Student: The target is a DnaA-like protein from Sphingobacterium, possibly a single domain of it: MEKFILKLAQKFNPQIPFDDYRSALTSQKLDESIVKSIYNKIKPDPKKYNSEILFTASVLLLFSPKSILLSEKVENGICFTIKKNLGINQQSASYRIKVAREVYQVDKVFKAQVDGIVKEVCNE

The starting design is a 63-residue minibinder: MRRSSSRVRKAAKAMLSSLREALEYLEDRLSDPSISPEARAVLESLISKIESLIEFLENRYFN

A model of the two together, with the target as the first chain:
Amino acid sequence: MEKFILKLAQKFNPQIPFDDYRSALTSQKLDESIVKSIYNKIKPDPKKYNSEILFTASVLLLFSPKSILLSEKVENGICFTIKKNLGINQQSASYRIKVAREVYQVDKVFKAQVDGIVKEVCNE
Amino acid sequence: MRRSSSRVRKAAKAMLSSLREALEYLEDRLSDPSISPEARAVLESLISKIESLIEFLENRYFN
């Protein structure tokens, strides 16, 4: 999906170097202080699965955007970060990542919540 | 969250323009009553991904 989007952009604006387009989609380096800001904003609760999925999707959109927007591979370190911050095992973190990626694509209310959280964190 | 590179912001702006044009084209294709259910599902999925990408780029570079 990423390659198709980059080629589309290049076709309409061939004067801009391909690497500059690729840089526009580059994931931010994972930053634990920002992850904790997201955590504190959402306050995910083990008894409320949707709050954990909301946290997971927000982390993905900020630090692994191509994996949630374009179905590309999840960036290294995301699963460990989810595991650590939610206090769950590796398999459960992986499953929450899968669910978060799927729900973001189909649930407009959930998508709006995730987008809003990330926008707030980006403006801080 | 440094987004100060003018090269990258210029590319993001151009990408947004291209995505909005693509979205307009895909929405026109979706309005054709003769498209198959399979083609409709593919177009709707692609439109949704493009809309989400537009929102992402706007928030990351042009908030």

Where does it sit?

Tutor: Its two helices lie against a largely helical surface. The first covers the target's Ile5, Phe12, Tyr21 and Ala24, with a salt bridge from binder Arg7 to target Asp20. The second reaches the target's Pro65, Leu69 and Lys119, and binder Arg60 and Tyr61 hydrogen-bond to the target's backbone. Every structure and change in binding here is computed rather than measured.

Student: Would you rate R3E with E55V as positive, negative or null for affinity?

Tutor: Null, by the prediction, so the starting sequence remains the working design. Position 3 has no steady contact either way. Val55 packs on target Asp115, where Glu55 brings a like charge close, but removing that apparent repulsion yields no net gain in this mutant.

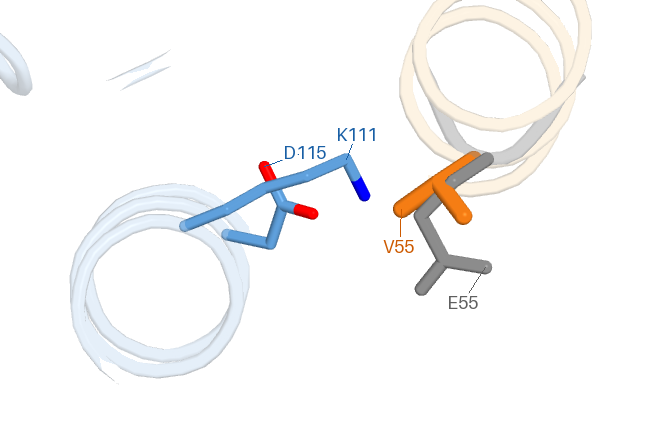
E55V near target Lys111 and Asp115, with the old side chain gray, the new one orange and target residues blue. These views use one predicted model apiece and draw its polar contacts as dashes; the description keeps to bonds found in a majority of the models.

Student: Does L19V impair binding?

Tutor: No, predicted binding improves, and this becomes the working design. Like leucine, Val19 packs on target Ile5. Elsewhere, Ser18 now meets target Leu8, and Ser48 hydrogen-bonds to the backbone of target Gln105. The shorter side chain may let the helices settle more snugly.

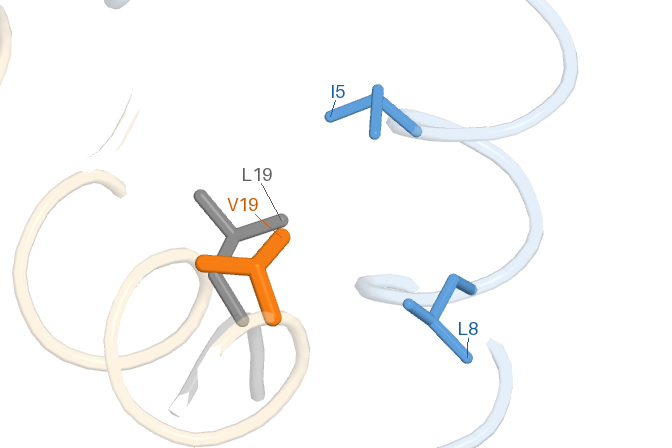
L19V with target Ile5 and Leu8.

Student: Up, down or flat after K49R?

Tutor: Down, in the model, so Lys49 stays. Arginine keeps lysine's packing on the target's Met1 and Gln105 and adds a hydrogen bond to target Ser71. Those contacts don't explain the decline.

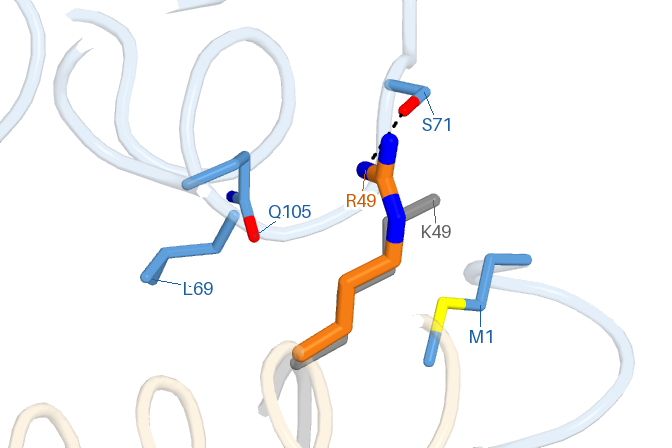
K49R with target Met1, Leu69, Ser71 and Gln105.

Student: What affinity change is expected for K13R with N59I?

Tutor: An increase is expected, and both join the working design. Position 13 has no steady contact before or after. Asn59 only grazes target Lys119, whereas Ile59 packs on the target's Asp115, Val118 and Lys119. Isoleucine suits valine and the carbon stems of charged side chains, making it the likelier contributor, though neither mutation appears alone.

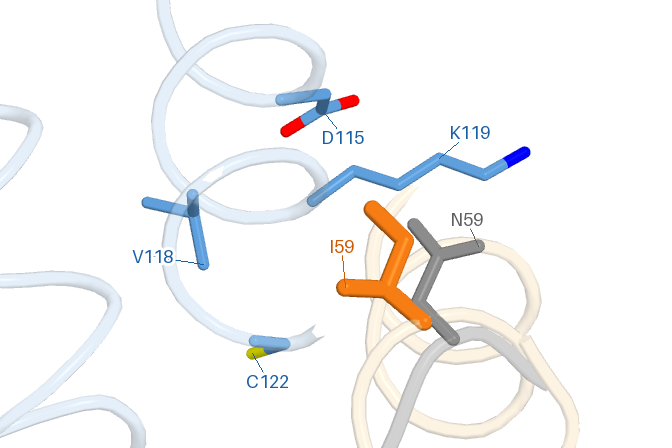
N59I with target Asp115, Val118, Lys119 and Cys122.

Student: Characterise the effect of A11L with S18F.

Tutor: Very unfavourable for predicted binding, so both are dropped. In the working design, Ala11 lies against the target's Asp20 and Tyr21, and Ser18 against its Leu8 and Phe12. The mutant has no reliable placement on the target. Either larger side chain might prop the first helix away.

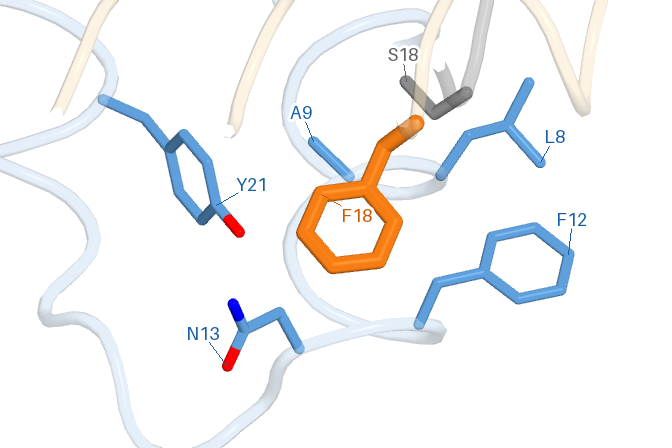
S18F with target Leu8, Ala9, Phe12, Asn13 and Tyr21.

Student: Help me understand how A11S with V19K affects recognition.

Tutor: Predicted recognition suffers badly, and neither is kept. Again the model cannot settle on a bound arrangement. Lysine puts a charge where Val19 meets the target's nonpolar Ile5, and serine adds a hydroxyl near target Tyr21. The charge seems the greater liability, but the pair leaves that open.

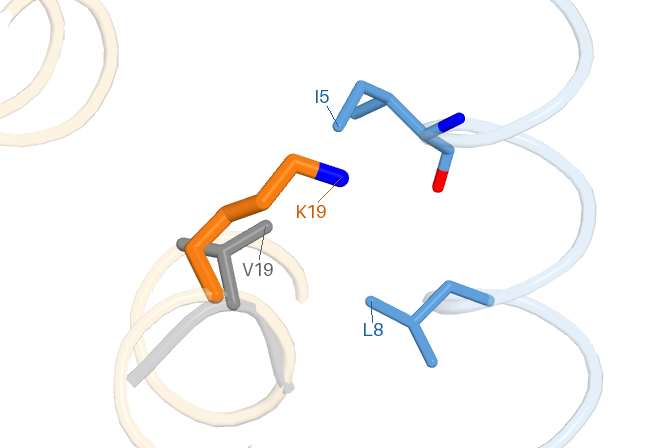
V19K laid onto the earlier design's pose, with target Ile5 and Leu8.

Student: How do you rate F56I with Y61V?

Tutor: Strongly negative, most likely, so the working design stands. Ile56 still touches the target's Pro65 and Leu69, but loses phenylalanine's reach to its Leu61. Val61 has no steady contact, whereas Tyr61 packs on target Ala24 and hydrogen-bonds to its backbone. Other contacts rearrange across both helices, suggesting that one or both aromatic residues help position the binder.

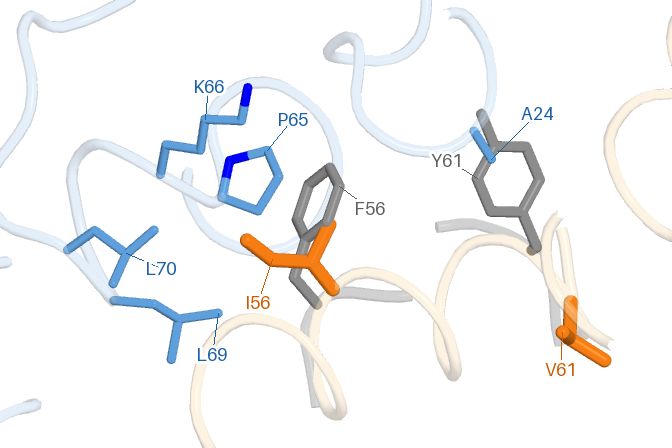
F56I and Y61V, with the old binder laid onto the new pose, beside target Ala24, Pro65 and Leu69.

Student: Does V19I with E55P impair binding?

Tutor: Yes, predicted binding is impaired, and both are set aside. Ile19 loses valine's steady contact with target Ile5, and Pro55 merely brushes the target's Lys111 and Asp115. Neighbouring Phe56 also lets go of target Leu61. Proline lacks the backbone NH a helix needs and may distort this one, though the extra bulk at 19 could also matter.

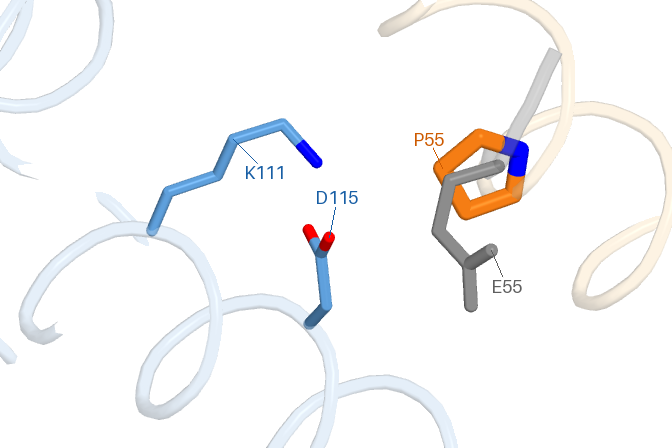
E55P with target Lys111 and Asp115.

Student: Is binding up, down or flat after M15L with E55D?

Tutor: Up, as modelled, and both enter the working design. Leu15 keeps methionine's packing on the target's Tyr21 and Leu25, and trades the target's Ile5 and Ala9 for its Leu6. Asp55 remains near target Asp115 but gains a salt bridge to target Lys111. The first helix also adjusts: Ser18 hydrogen-bonds to target Asn13, while Ala11 leaves target Tyr21. Nonpolar fit and charge pairing could each contribute.

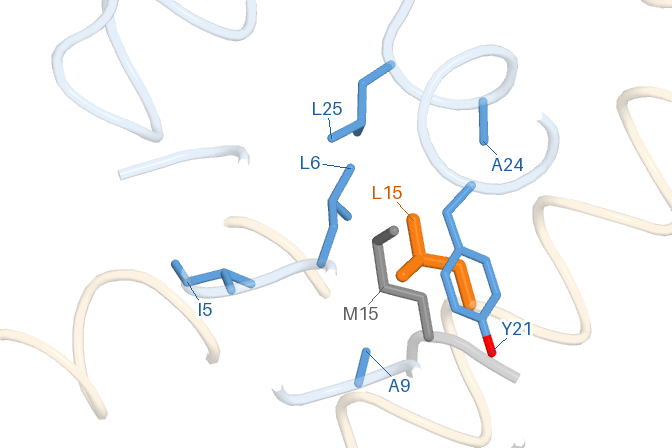
M15L with target Ile5, Leu6, Ala9, Tyr21 and Leu25.

Student: What should I expect for affinity with A12F and F62K?

Tutor: A large predicted decrease, so neither is adopted. Position 62 has no steady contact either way. Phe12 packs on target Ala24, which Ala12 only skims, but Tyr61 loses its packing and hydrogen bond there, and Arg60 loses target Gln28. The new ring may be crowding them out.

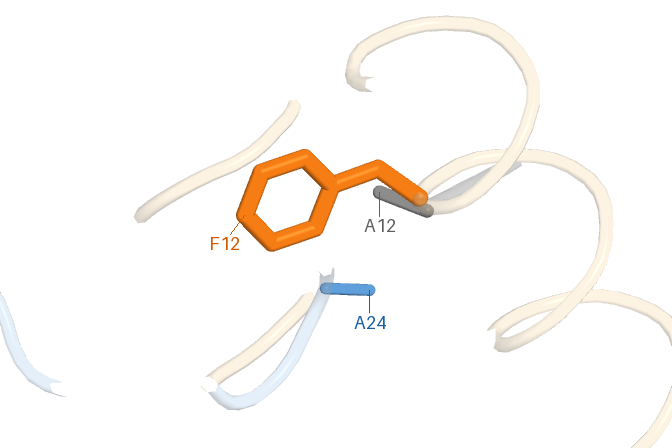
A12F with target Ala24.

Student: How would you characterise E21Q with L57N?

Tutor: Very unfavourable in the prediction, and both are discarded. Beforehand, Glu21 packs on target Phe12, and Leu57 lightly touches the target's Ala24 and Leu25. The mutant finds no dependable bound position. Glutamine preserves glutamate's shape, so the loss of a nonpolar leucine looks more suspect.

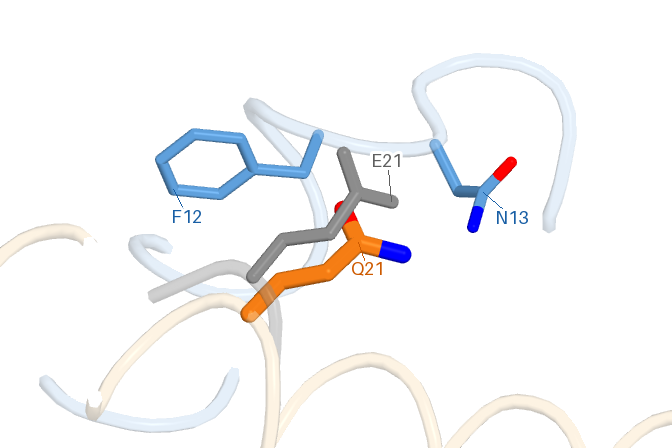
E21Q laid onto the earlier design's pose, with target Phe12 and Asn13.

Student: I wonder how M1L affects recognition.

Tutor: Predicted recognition looks essentially the same, so the binder keeps Met1. Methionine packs on the target's Leu62 and Cys122, while leucine meets target Ile34 and makes a backbone-to-backbone hydrogen bond with target Glu124. This loose end seems able to rest in either place.

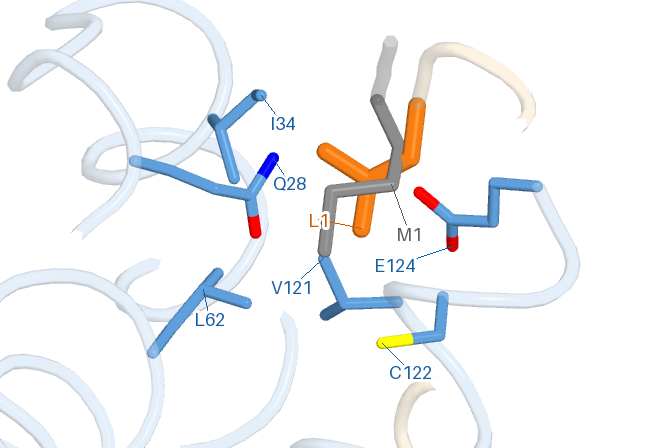
M1L with target Ile34, Leu62, Cys122 and Glu124.

Student: Positive, negative or null for A12F alone?

Tutor: Strongly negative, most likely, and Ala12 stays. Phe12 again packs on target Ala24, while Tyr61 loses its packing there and Arg60 loses target Gln28. So A12F is enough for a large predicted loss without F62K. A gained contact can apparently cost more by displacing others.

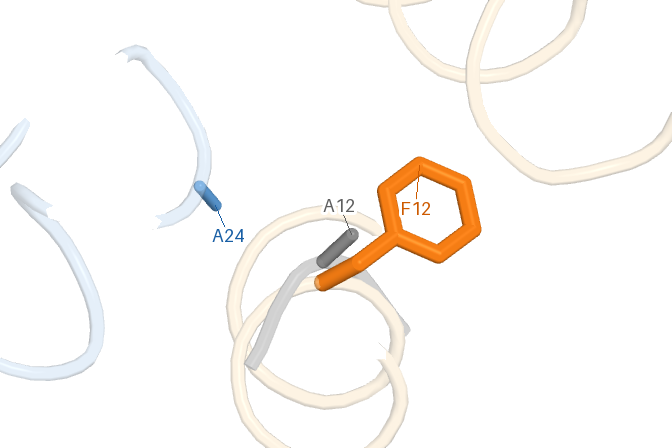
A12F as a single mutation, with target Ala24.

Student: Does L57N alone impair binding?

Tutor: Yes, severely in the prediction, so Leu57 stays. Even without E21Q, no trustworthy complex emerges. Leucine's slight contact with the target's Ala24 and Leu25 hardly explains that. It may instead hold the binder's helices together, a job for which polar asparagine is poorly suited.

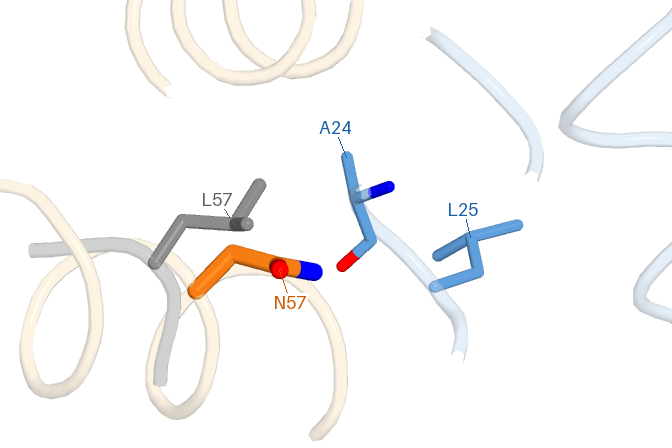
L57N with target Ala24 and Leu25.

Student: Up, down or flat for Y25E with K49I?

Tutor: Flat, as computed, leaving the working design unchanged. Glu25 scarcely reaches target Phe12, on which Tyr25 packs. Ile49 keeps contact with target Met1 but gives up lysine's hydrogen bonds to the target's Ser71 and Gln105, and Leu46 leaves target Ile5. These contacts look dispensable, unless the mutations offset each other.

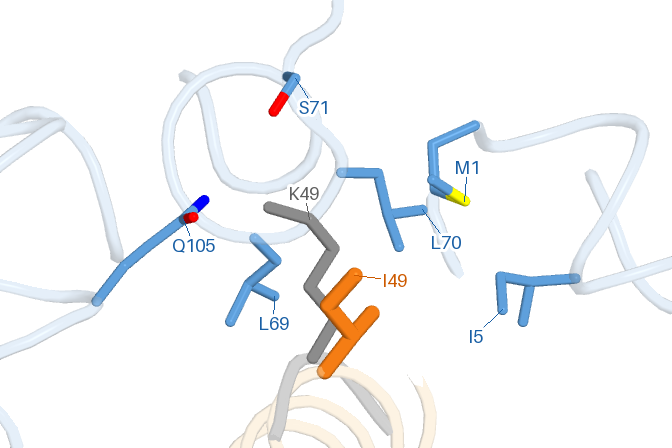
K49I with target Met1, Ile5, Ser71 and Gln105.

Student: What affinity change is expected for L53V?

Tutor: None to speak of is predicted, so Leu53 stays. Leucine lightly touches the target's Ile5, Leu25 and Leu69, while valine packs on its Leu70. Phe56 gains target Leu25, and Lys49 loses its bond to target Ser71. Either nonpolar side chain seems to serve.

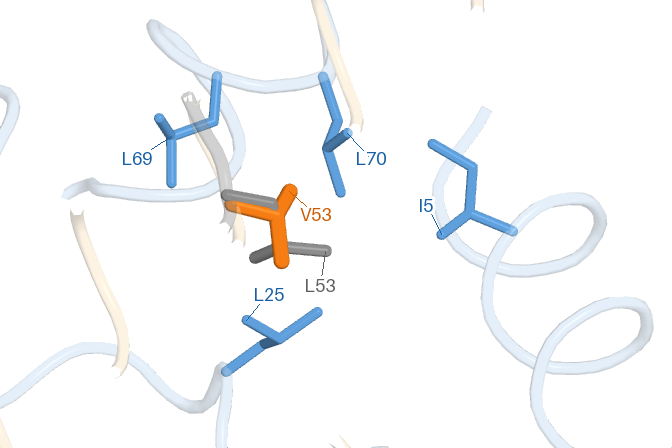
L53V with target Ile5, Leu25, Leu69 and Leu70.

Student: Which design comes out best overall?

Tutor: The one carrying K13R, M15L, L19V, E55D and N59I: MRRSSSRVRKAARALLSSVREALEYLEDRLSDPSISPEARAVLESLISKIESLIDFLEIRYFN

Its predicted binding is far better than the starting design's, and its interface is modelled with confidence.

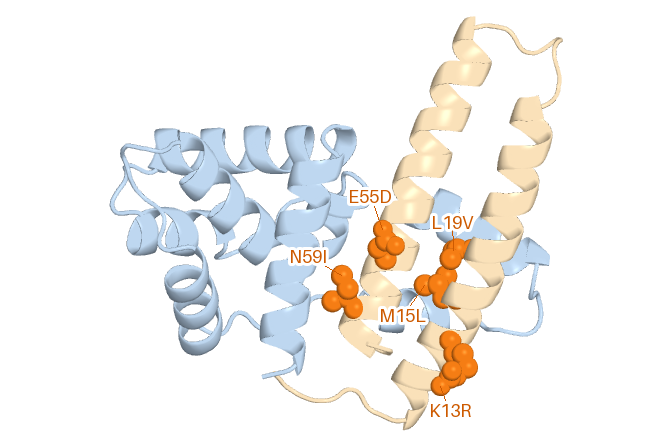
The final complex, with the target pale blue, the binder pale orange and the side chains that differ from the start as orange spheres.

Student: So what does this target want from a binder?

Tutor: The predictions favour a close-fitting first helix, with alanine at 11 and 12, serine at 18, valine at 19, and Leu15 against the target's Leu6, Tyr21 and Leu25. On the second helix they favour Phe56 over the target's Leu61, Pro65 and Leu69, leucine at 57, Ile59 against target Val118, and Tyr61 on target Ala24. In the best model, Arg7 pairs with target Asp20 and Asp55 with target Lys111. Positions 1 and 53 tolerate a modest nonpolar swap.

The clearest things to avoid are phenylalanine at 12, asparagine at 57 and arginine at 49, each predicted to weaken binding by itself. Evidence from paired mutations also counsels against added bulk at 11 or 18, charge at 19, proline at 55, and giving up the aromatic rings at 56 and 61.